Mutating a nanobody against a WD40 repeat protein

The target was a WD40 repeat domain-containing protein from Phaeodactylibacter sp., with this sequence: MPAYLLGGIEGNVVLVGADNKRTLLGQHQDIVVHVSFFKKDQFAISSSMDAVHKIWDLRTHQLAATIYLFSEDEGYVITTPDGRFDGNANGFEYILLHR

The starting nanobody, numbered sequentially along its chain, was: QVKLEESGGGLVQAGRSLRLSCAASEHFDDLLVMGWFRQAPGKERESVAVILIVLDRISYADSVKGRFTISRDNAKKTLYLQMNSLKPEDTAVYYCAAIRITNLDRYSWGQGTQVTVSS

This is the structural model for those sequences.
Amino acid sequence: MPAYLLGGIEGNVVLVGADNKRTLLGQHQDIVVHVSFFKKDQFAISSSMDAVHKIWDLRTHQLAATIYLFSEDEGYVITTPDGRFDGNANGFEYILLHR
Amino acid sequence: QVKLEESGGGLVQAGRSLRLSCAASEHFDDLLVMGWFRQAPGKERESVAVILIVLDRISYADSVKGRFTISRDNAKKTLYLQMNSLKPEDTAVYYCAAIRITNLDRYSWGQGTQVTVSS
């Protein structure tokens, strides 16, 4: 059975390995509505109802990046856990993204 | 670092069109974000149009919505900006930029291409 991803109502993002081992990658603040693998299954993306998207490094099971989308004004901000960030002017107006 | 090279800039009358191209050294599958930014004299660099590659989502600046279209050709590793109905206030150096998915860093930048819109 190939590996697959689960995203749920409580915001959890779970990797289920080919051996059926479950690994909690992390969680969103809102319902996860989409999950997928990319870059030859090295990464996963999870998308939440609140328009926050998270990229997971599947080799380390760690968060690699968070993408905040603000659809009304097309603002966006991208953050990494080490405190780096980027975005556009409208995105920066809405969110401070560091811990 | 991604190597980026812009072309297609020039002098053009208001109301006319230009198409900018950006050749990338890497396949777009290796990129998280790619897009166009501009800097007018005496102003800060601003986002014009970006593609969040992994999300297949496009974001435009309010000032260019309906006039500019970002697109890409994956086989040619080339990003485009179609700029219609150009206005003098679109005069700027236009930069292509990208962020790699592996070893996420800030944008890699091209050298820029000048667009000058005369009235």
């Amino acid at each position: 059975m190939p590996a697959y991803l689960l995203g749920g109502i409580e915001g959890n993002v779970v990797l289920v390995g080919a051996d059926n081992k479950r690994t909690l990658l992390g969680q969103h603040q809102d319902i996860v509505v989409h999950v997928s693998f990319f870059k030859k299954d090295q990464f996963a993306i999870s998308s939440s109802m609140d328009a926050v998207h998270k990229i997971w490094d599947l080799r380390t099971h760690q968060l690699a990046a968070t993408i905040y989308l603000f659809s009304e004004d097309e603002g966006y901000v991208i953050t990494t856990p080490d405190g780096r960030f980027d975005g556009n002017a409208n995105g920066f107006e809405y969110i401070l993204l560091h811990r | 670092q991604v190597k980026l090279e812009e072309s297609g800039g020039g002098l053009v009358q208001a109301g006319r069109s230009l198409r900018l191209s950006c050749a990338a050294s890497e396949h777009f599958d290796d990129l998280l974000v790619m897009g166009w930014f501009r800097q007018a004299p005496g102003k800060e660099r601003e986002s014009v149009a970006v593609i969040l590659i992994v999300l297949d989502r496009i974001s435009y600046a309010d000032s260019v919505k309906g006039r500019f279209t970002i697109s890409r050709d994956n086989a040619k590793k080339t990003l485009y900006l179609q700029m219609n109905s150009l206005k003098p206030e679109d005069t700027a150096v236009y930069y292509c930029a990208a962020i790699r998915i592996t070893n996420l860093d800030r944008y890699s930048w091209g050298q820029g291409t000048q667009v000058t819109v005369s009235s």

All structures and binding effects here were computed rather than measured, and they may be mistaken.

The first mutant, R106G in CDR3, was predicted to bind about as tightly as the starting design. The binder's Arg106 had only grazed the target's Arg84, and glycine did the same, so the long side chain seemed to contribute little. The neighbouring binder residue Asp105 lost its salt bridge to Arg84 at no evident net cost. The starting design remained the running best.

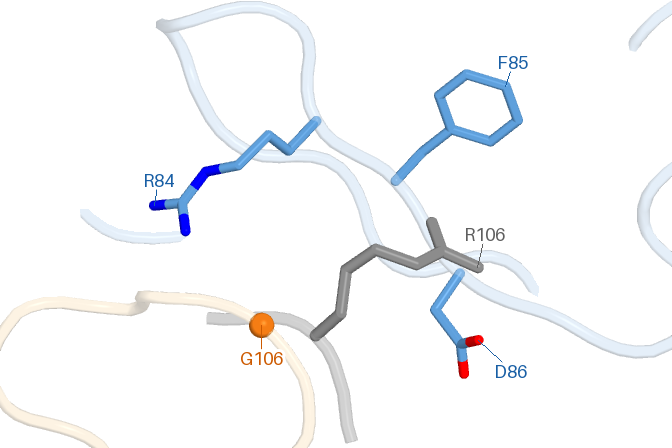
R106G is shown near the target's Arg84, Phe85 and Asp86, with the old side chain gray, the new one orange and target residues blue. Each close-up shows one of several predicted models, with close polar atoms joined by dashes; some don't hold up in repeat predictions, and the text doesn't count them.

V54P in CDR2, together with L104M in CDR3, came out ahead in the prediction. The binder's Val54 had rested on the target's Phe38 and Ile45, and proline kept only Phe38. Leu104 of the binder had lain against the target's Ala64, Ala65 and Thr80, with a backbone hydrogen bond to Arg84. Methionine kept the alanines and traded the rest for the target's Phe43 and Ile55. The pose shifted, bringing the binder's Leu32 onto target Ile67 and its Leu52 onto target Ile45 and His53, while a few other contacts lapsed. A flexible methionine and a stiffer CDR2 may have seated the nanobody better on this nonpolar surface, though their effects could not be separated. Both mutations went into the running best.

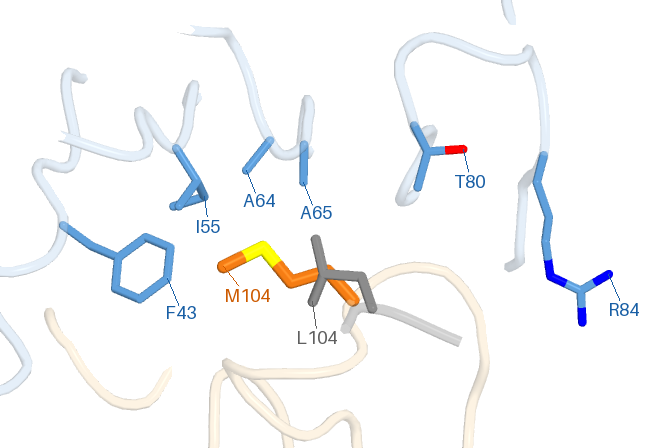
L104M is shown with the target's Phe43, Ile55, Ala64, Ala65, Thr80 and Arg84.

Combining V33M in CDR1 with I99Q in CDR3 gave a mutant predicted to bind far more weakly than the running best. The binder's Val33 had touched the target's Tyr76, and its Ile99 the target's Ile78. The mutant could not be placed reliably, so there were no new contacts to read. Methionine may have been too long, or glutamine's amide too polar beside an isoleucine. Neither was kept.

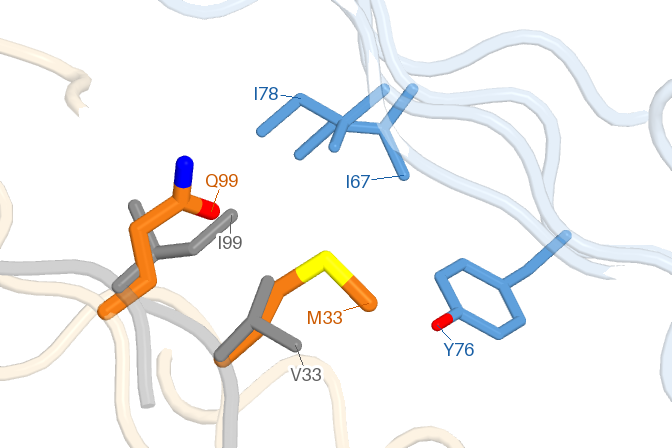
V33M and I99Q are shown with the target's Ile67, Tyr76 and Ile78.

The pair L32F in CDR1 and D105E in CDR3 ranked far lower in the prediction and was dropped. The binder's Leu32 had nestled among the target's Phe38, Ile55 and Ile67, while its Asp105 leaned on target Arg84. No dependable pose emerged. Glutamate preserves the charge, so crowding by the phenyl ring was the more tempting explanation, but the longer acid could not be excluded.

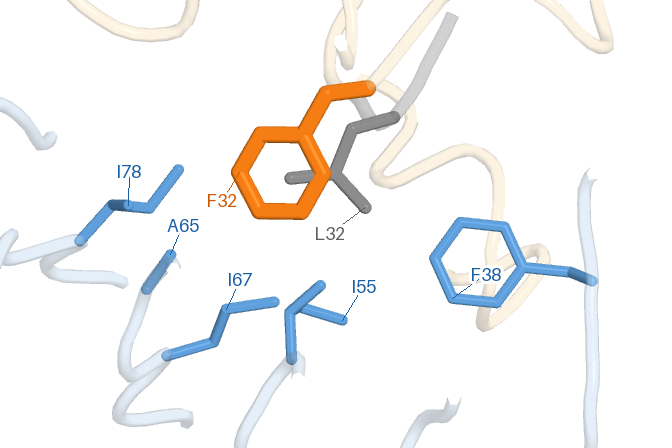
L32F is shown among the target's Phe38, Ile55, Ala65, Ile67 and Ile78.

With L32Q in CDR1 and Y107F in CDR3, the nanobody was predicted to bind much more weakly, and its position on the target became uncertain. Glutamine would put a polar amide into the hydrophobic cluster that had held the binder's Leu32. Phenylalanine would strip the hydroxyl from the binder's Tyr107, which had lain against the target's Asp86. Either could have been costly, and the running best stood.

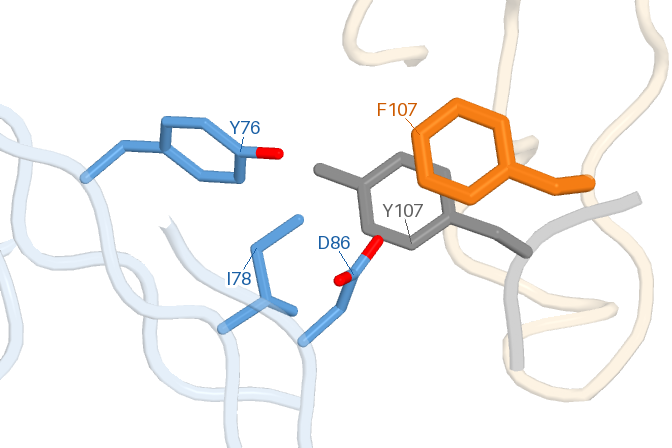
Y107F is shown with the target's Tyr76, Ile78 and Asp86.

Two conservative CDR2 mutations, V50I and L52I, came out behind in the prediction. Binder position 50 stayed on the target's Tyr76. At position 52, leucine had reached the target's Ile45, His53 and Leu69, whereas isoleucine met Ile67 instead. The nanobody moved, picking up contacts with target Glu74, but its Leu32 came off target Ile67, its Leu55 off His34 and its Ile99 off Ile78. Branching next to the backbone may have suited position 52 poorly, although V50I could have shared the blame. Both were discarded.

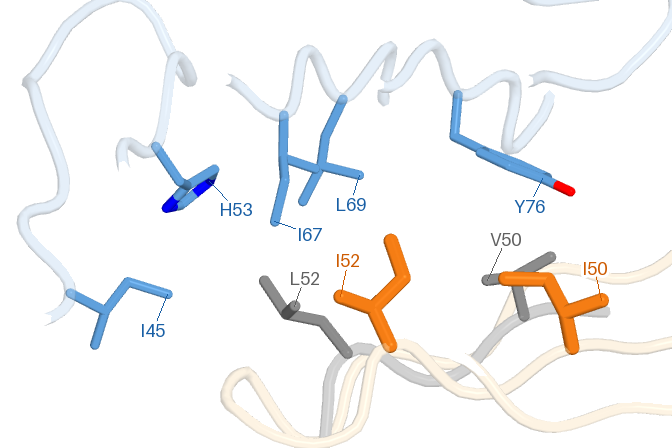
L52I and V50I are shown with the target's Ile45, His53, Ile67, Leu69 and Tyr76.

P54L and L55F, side by side in CDR2, ranked lower in the prediction and were not retained. The binder's Pro54 had sat on the target's Phe38, and its Leu55 on target His34 and Ile45. The mutant had no trustworthy pose. Both replacements are hydrophobic, so added bulk or the loss of proline's backbone restraint was a likelier cause than polarity.

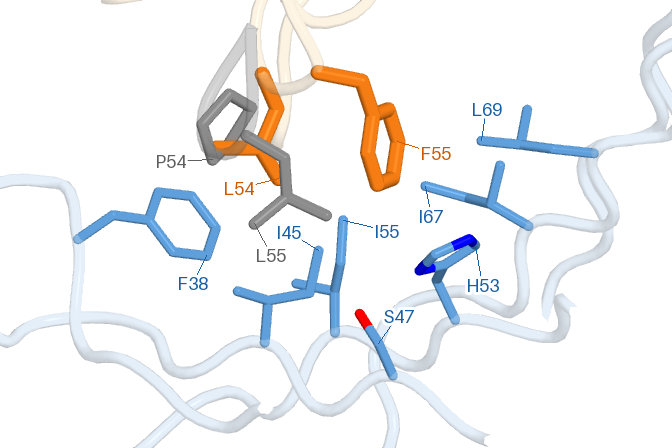
L55F and P54L are shown with the target's Phe38, Ile45, Ser47, His53, Ile55, Ile67 and Leu69.

On its own, L52V in CDR2 was predicted to bind far more weakly. No convincing complex was found, and here a single mutation was responsible. Valine is a carbon shorter than leucine and, like isoleucine, branches at the beta carbon. It probably could not fill the space leucine had occupied against the target's Ile45, His53 and Leu69. Leucine stayed in the running best.

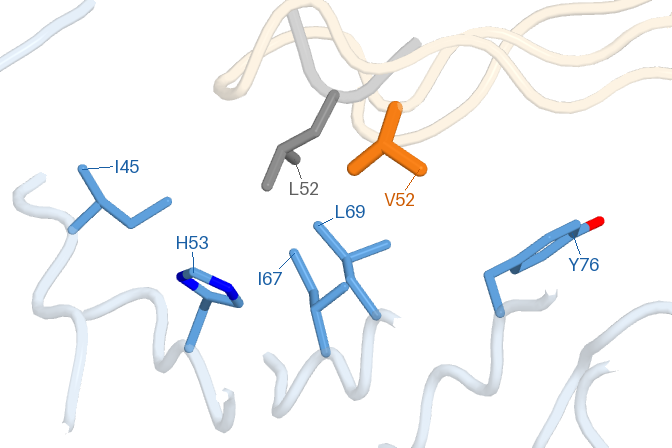
L52V is shown with the target's Ile45, His53, Ile67, Leu69 and Tyr76.

The CDR2 mutant carrying L55R and S59R came out behind in the prediction. The binder's Arg55 kept leucine's packing on the target's His34 and Ile45 and added a hydrogen bond to target Ser47. Its Arg59 bonded to the backbone of target Phe70, where serine had merely brushed Leu69 and Glu74. In the shifted pose, the binder's Pro54 also reached target Ile45. These gains did not explain the result, though the cost of stripping water from charged groups may have outweighed them. Neither arginine was kept.

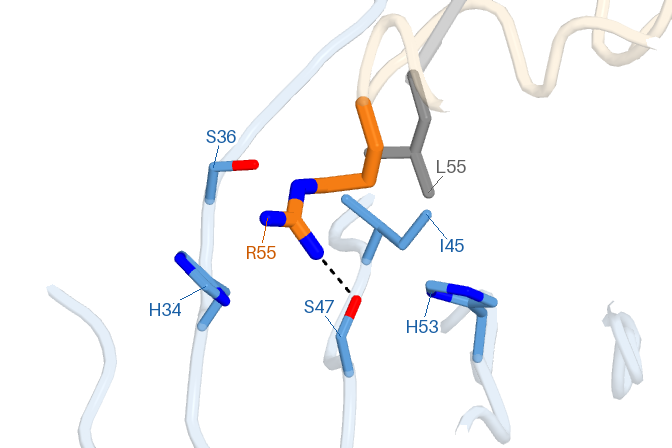
L55R is shown with the target's His34, Ser36, Ile45, Ser47 and His53.

D29I in CDR1 with Y107R in CDR3 was predicted to bind more weakly and was set aside. The binder's Asp29 had been at the fringe of the target's Lys39, and its Tyr107 against target Asp86. Arginine might have been expected to pair with that aspartate, but the mutant yielded no reliable pose. Losing the aromatic ring, or the negative charge near the lysine, could have been responsible.

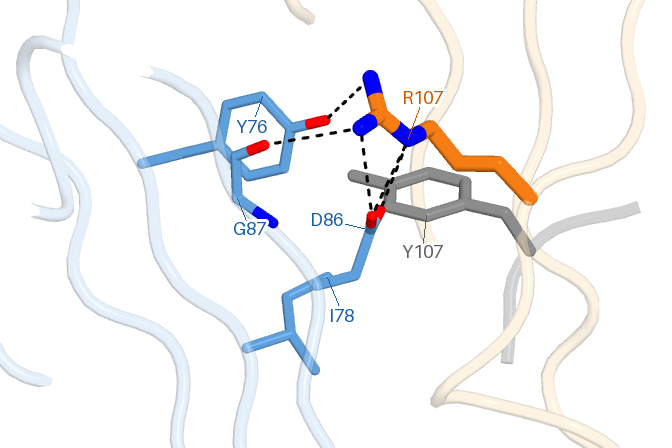
Y107R is shown with the target's Tyr76, Ile78, Asp86 and Gly87.

I101P and Y107W, both in CDR3, came out far ahead in the prediction. The binder's Pro101 kept isoleucine's contacts with the target's Phe38 and Phe43 and let go of Lys39. Its Trp107 made a hydrogen bond to target Asp86, where tyrosine had only packed. The pose shifted so that the binder's Val33, Val50 and Leu52 all gathered on the target's Phe70, while its Ile99 eased off target Ile78 and its Met104 left Phe43 and Ile55. Proline sits well against aromatic faces and stiffens a loop, and tryptophan offers a hydrogen-bond donor on a broad ring. Either may have encouraged the new packing on Phe70. Both joined the running best.

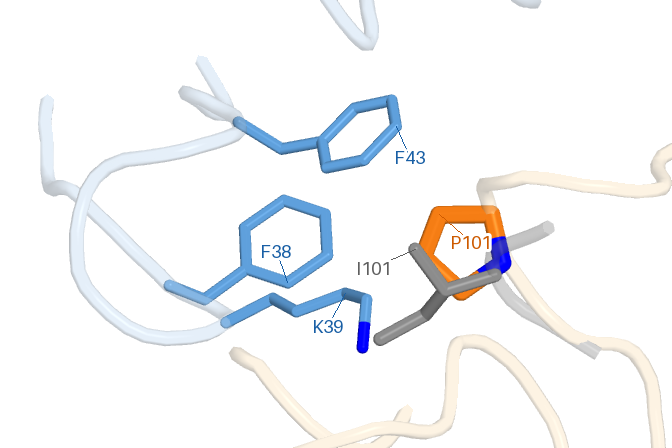
I101P is shown with the target's Phe38, Lys39 and Phe43.

The single CDR3 mutation I99L was predicted to bind more tightly and became part of the running best. Leucine, like isoleucine before it, made only glancing contact with the target's Ile78, so the contacts did not account for the gain. It may have suited the conformation of the loop better.

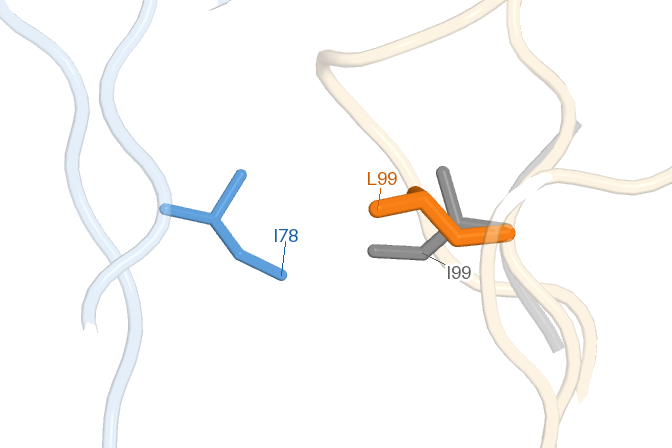
I99L is shown beside the target's Ile78.

P101V with M104L, both in CDR3, ranked far lower in the prediction. The binder's Val101 touched the target's Phe38 and Phe43 just as proline had. Its Met104 had by then only skimmed target Ala64, Ala65, Ile78 and Thr80, whereas leucine packed on Ala64 and restored the backbone hydrogen bond to Arg84. The visible losses lay in other loops: the binder's Leu32 left target Phe38, its Leu52 left His53 and its Leu55 left His34. This suggested that the shape of CDR3 affects how the other loops sit. Proline and methionine were retained.

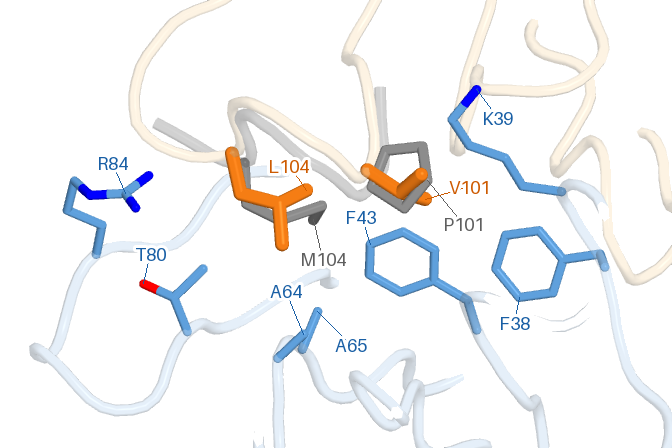
P101V and M104L are shown with the target's Phe38, Lys39, Phe43, Ala64, Ala65, Thr80 and Arg84.

L52D in CDR2 was predicted to bind much more weakly, with no credible pose, and was rejected. The binder's Leu52 had been lodged against the target's His53, Ile67 and Phe70. Aspartate would shorten the side chain and bury a charge in largely nonpolar surroundings. Taken with valine, it suggested that this site needs leucine's reach as well as its hydrophobicity.

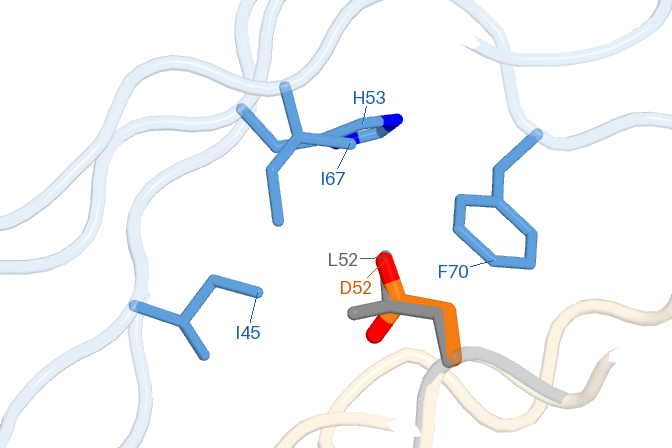
L52D, laid onto the earlier design's pose, is shown with the target's Ile45, His53, Ile67 and Phe70.

L32D in CDR1 plus L55I in CDR2 fell far behind in the prediction, and neither was carried forward. The binder's Leu32 had packed on the target's Phe38, Ile55 and Ile67, and its Leu55 on target His34, Ile45 and His53. The mutant could not be positioned with confidence. A carboxylate in the hydrophobic site of Leu32 was the obvious suspect, though isoleucine's different branching may also have mattered.

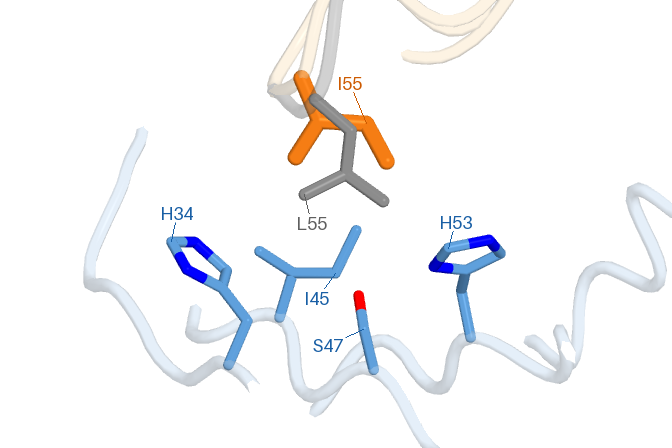
L55I is shown with the target's His34, Ile45, Ser47 and His53.

The CDR2 pair R57V and S59H ranked much lower in the prediction, leaving the running best unchanged. The binder's Arg57 had lain along the target's His53 and Phe70 and bonded to the Phe70 backbone. Its Ser59 had also touched Phe70, with hydrogen bonds to the target's Ser71 backbone and Asn88. No reliable pose was obtained. Valine cannot supply arginine's side-chain hydrogen bond, and histidine may have been too large for serine's place.

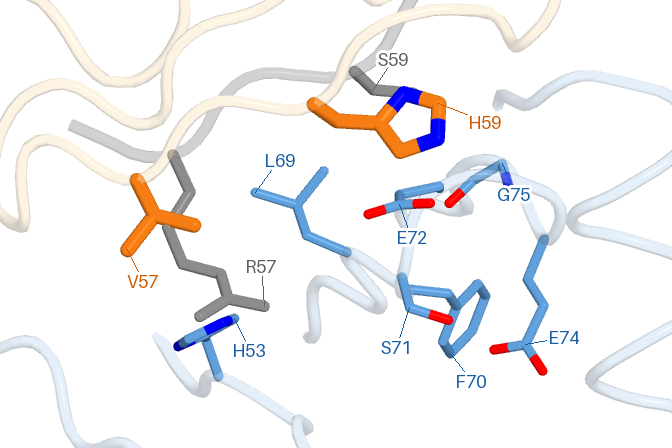
S59H and R57V are shown with the target's His53, Leu69, Phe70, Ser71, Glu72, Glu74 and Gly75.

The best design overall carried V54P, I99L, I101P, M104 in place of the original leucine, and Y107W. It was predicted to bind far more tightly than the starting nanobody, with a confidently modelled interface. Its sequence was: QVKLEESGGGLVQAGRSLRLSCAASEHFDDLLVMGWFRQAPGKERESVAVILIPLDRISYADSVKGRFTISRDNAKKTLYLQMNSLKPEDTAVYYCAALRPTNMDRWSWGQGTQVTVSS

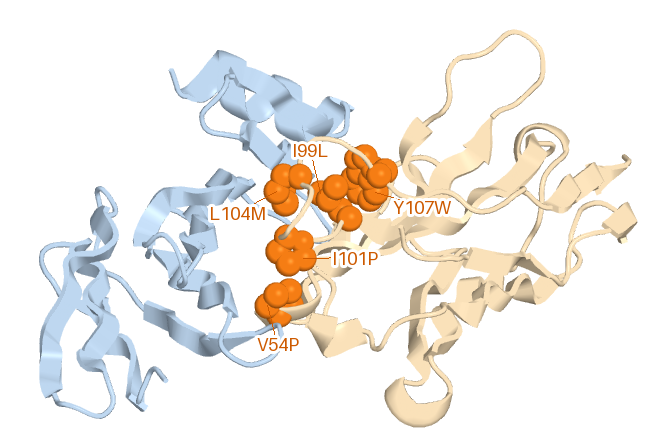
The final complex is shown with the target pale blue, the binder pale orange and the side chains that differ from the start as orange spheres.

For this target, the predictions favor well-fitted hydrophobic side chains at the centre of the interface. The clearest case is leucine at binder position 52, against the target's His53, Ile67 and Phe70, with the binder's Val33 and Val50 also on Phe70. Leucine is likewise favored at binder position 32, on target Phe38, Ile55 and Ile67, and at 55, on target His34, Ile45 and His53, although these were only changed in pairs. Prolines at binder positions 54 and 101 suit the surface around the target's Phe38. They arrived with Met104 and Trp107 respectively, so the credit is shared. Leucine at binder position 99 is favored despite little direct contact.

Around this core, the predictions favor polar partners: the binder's Trp107 for target Asp86, its Arg57 and small Ser59 for the loop at target Phe70 and Ser71, and its Asp30 and Lys65, never varied, for salt bridges to target Lys39 and Asp73. They argue against shortening or charging binder position 52 and, less directly, against polar or bulkier residues at 32 and 55. They also discourage adding local hydrogen bonds at the expense of the way the leucines sit on the target.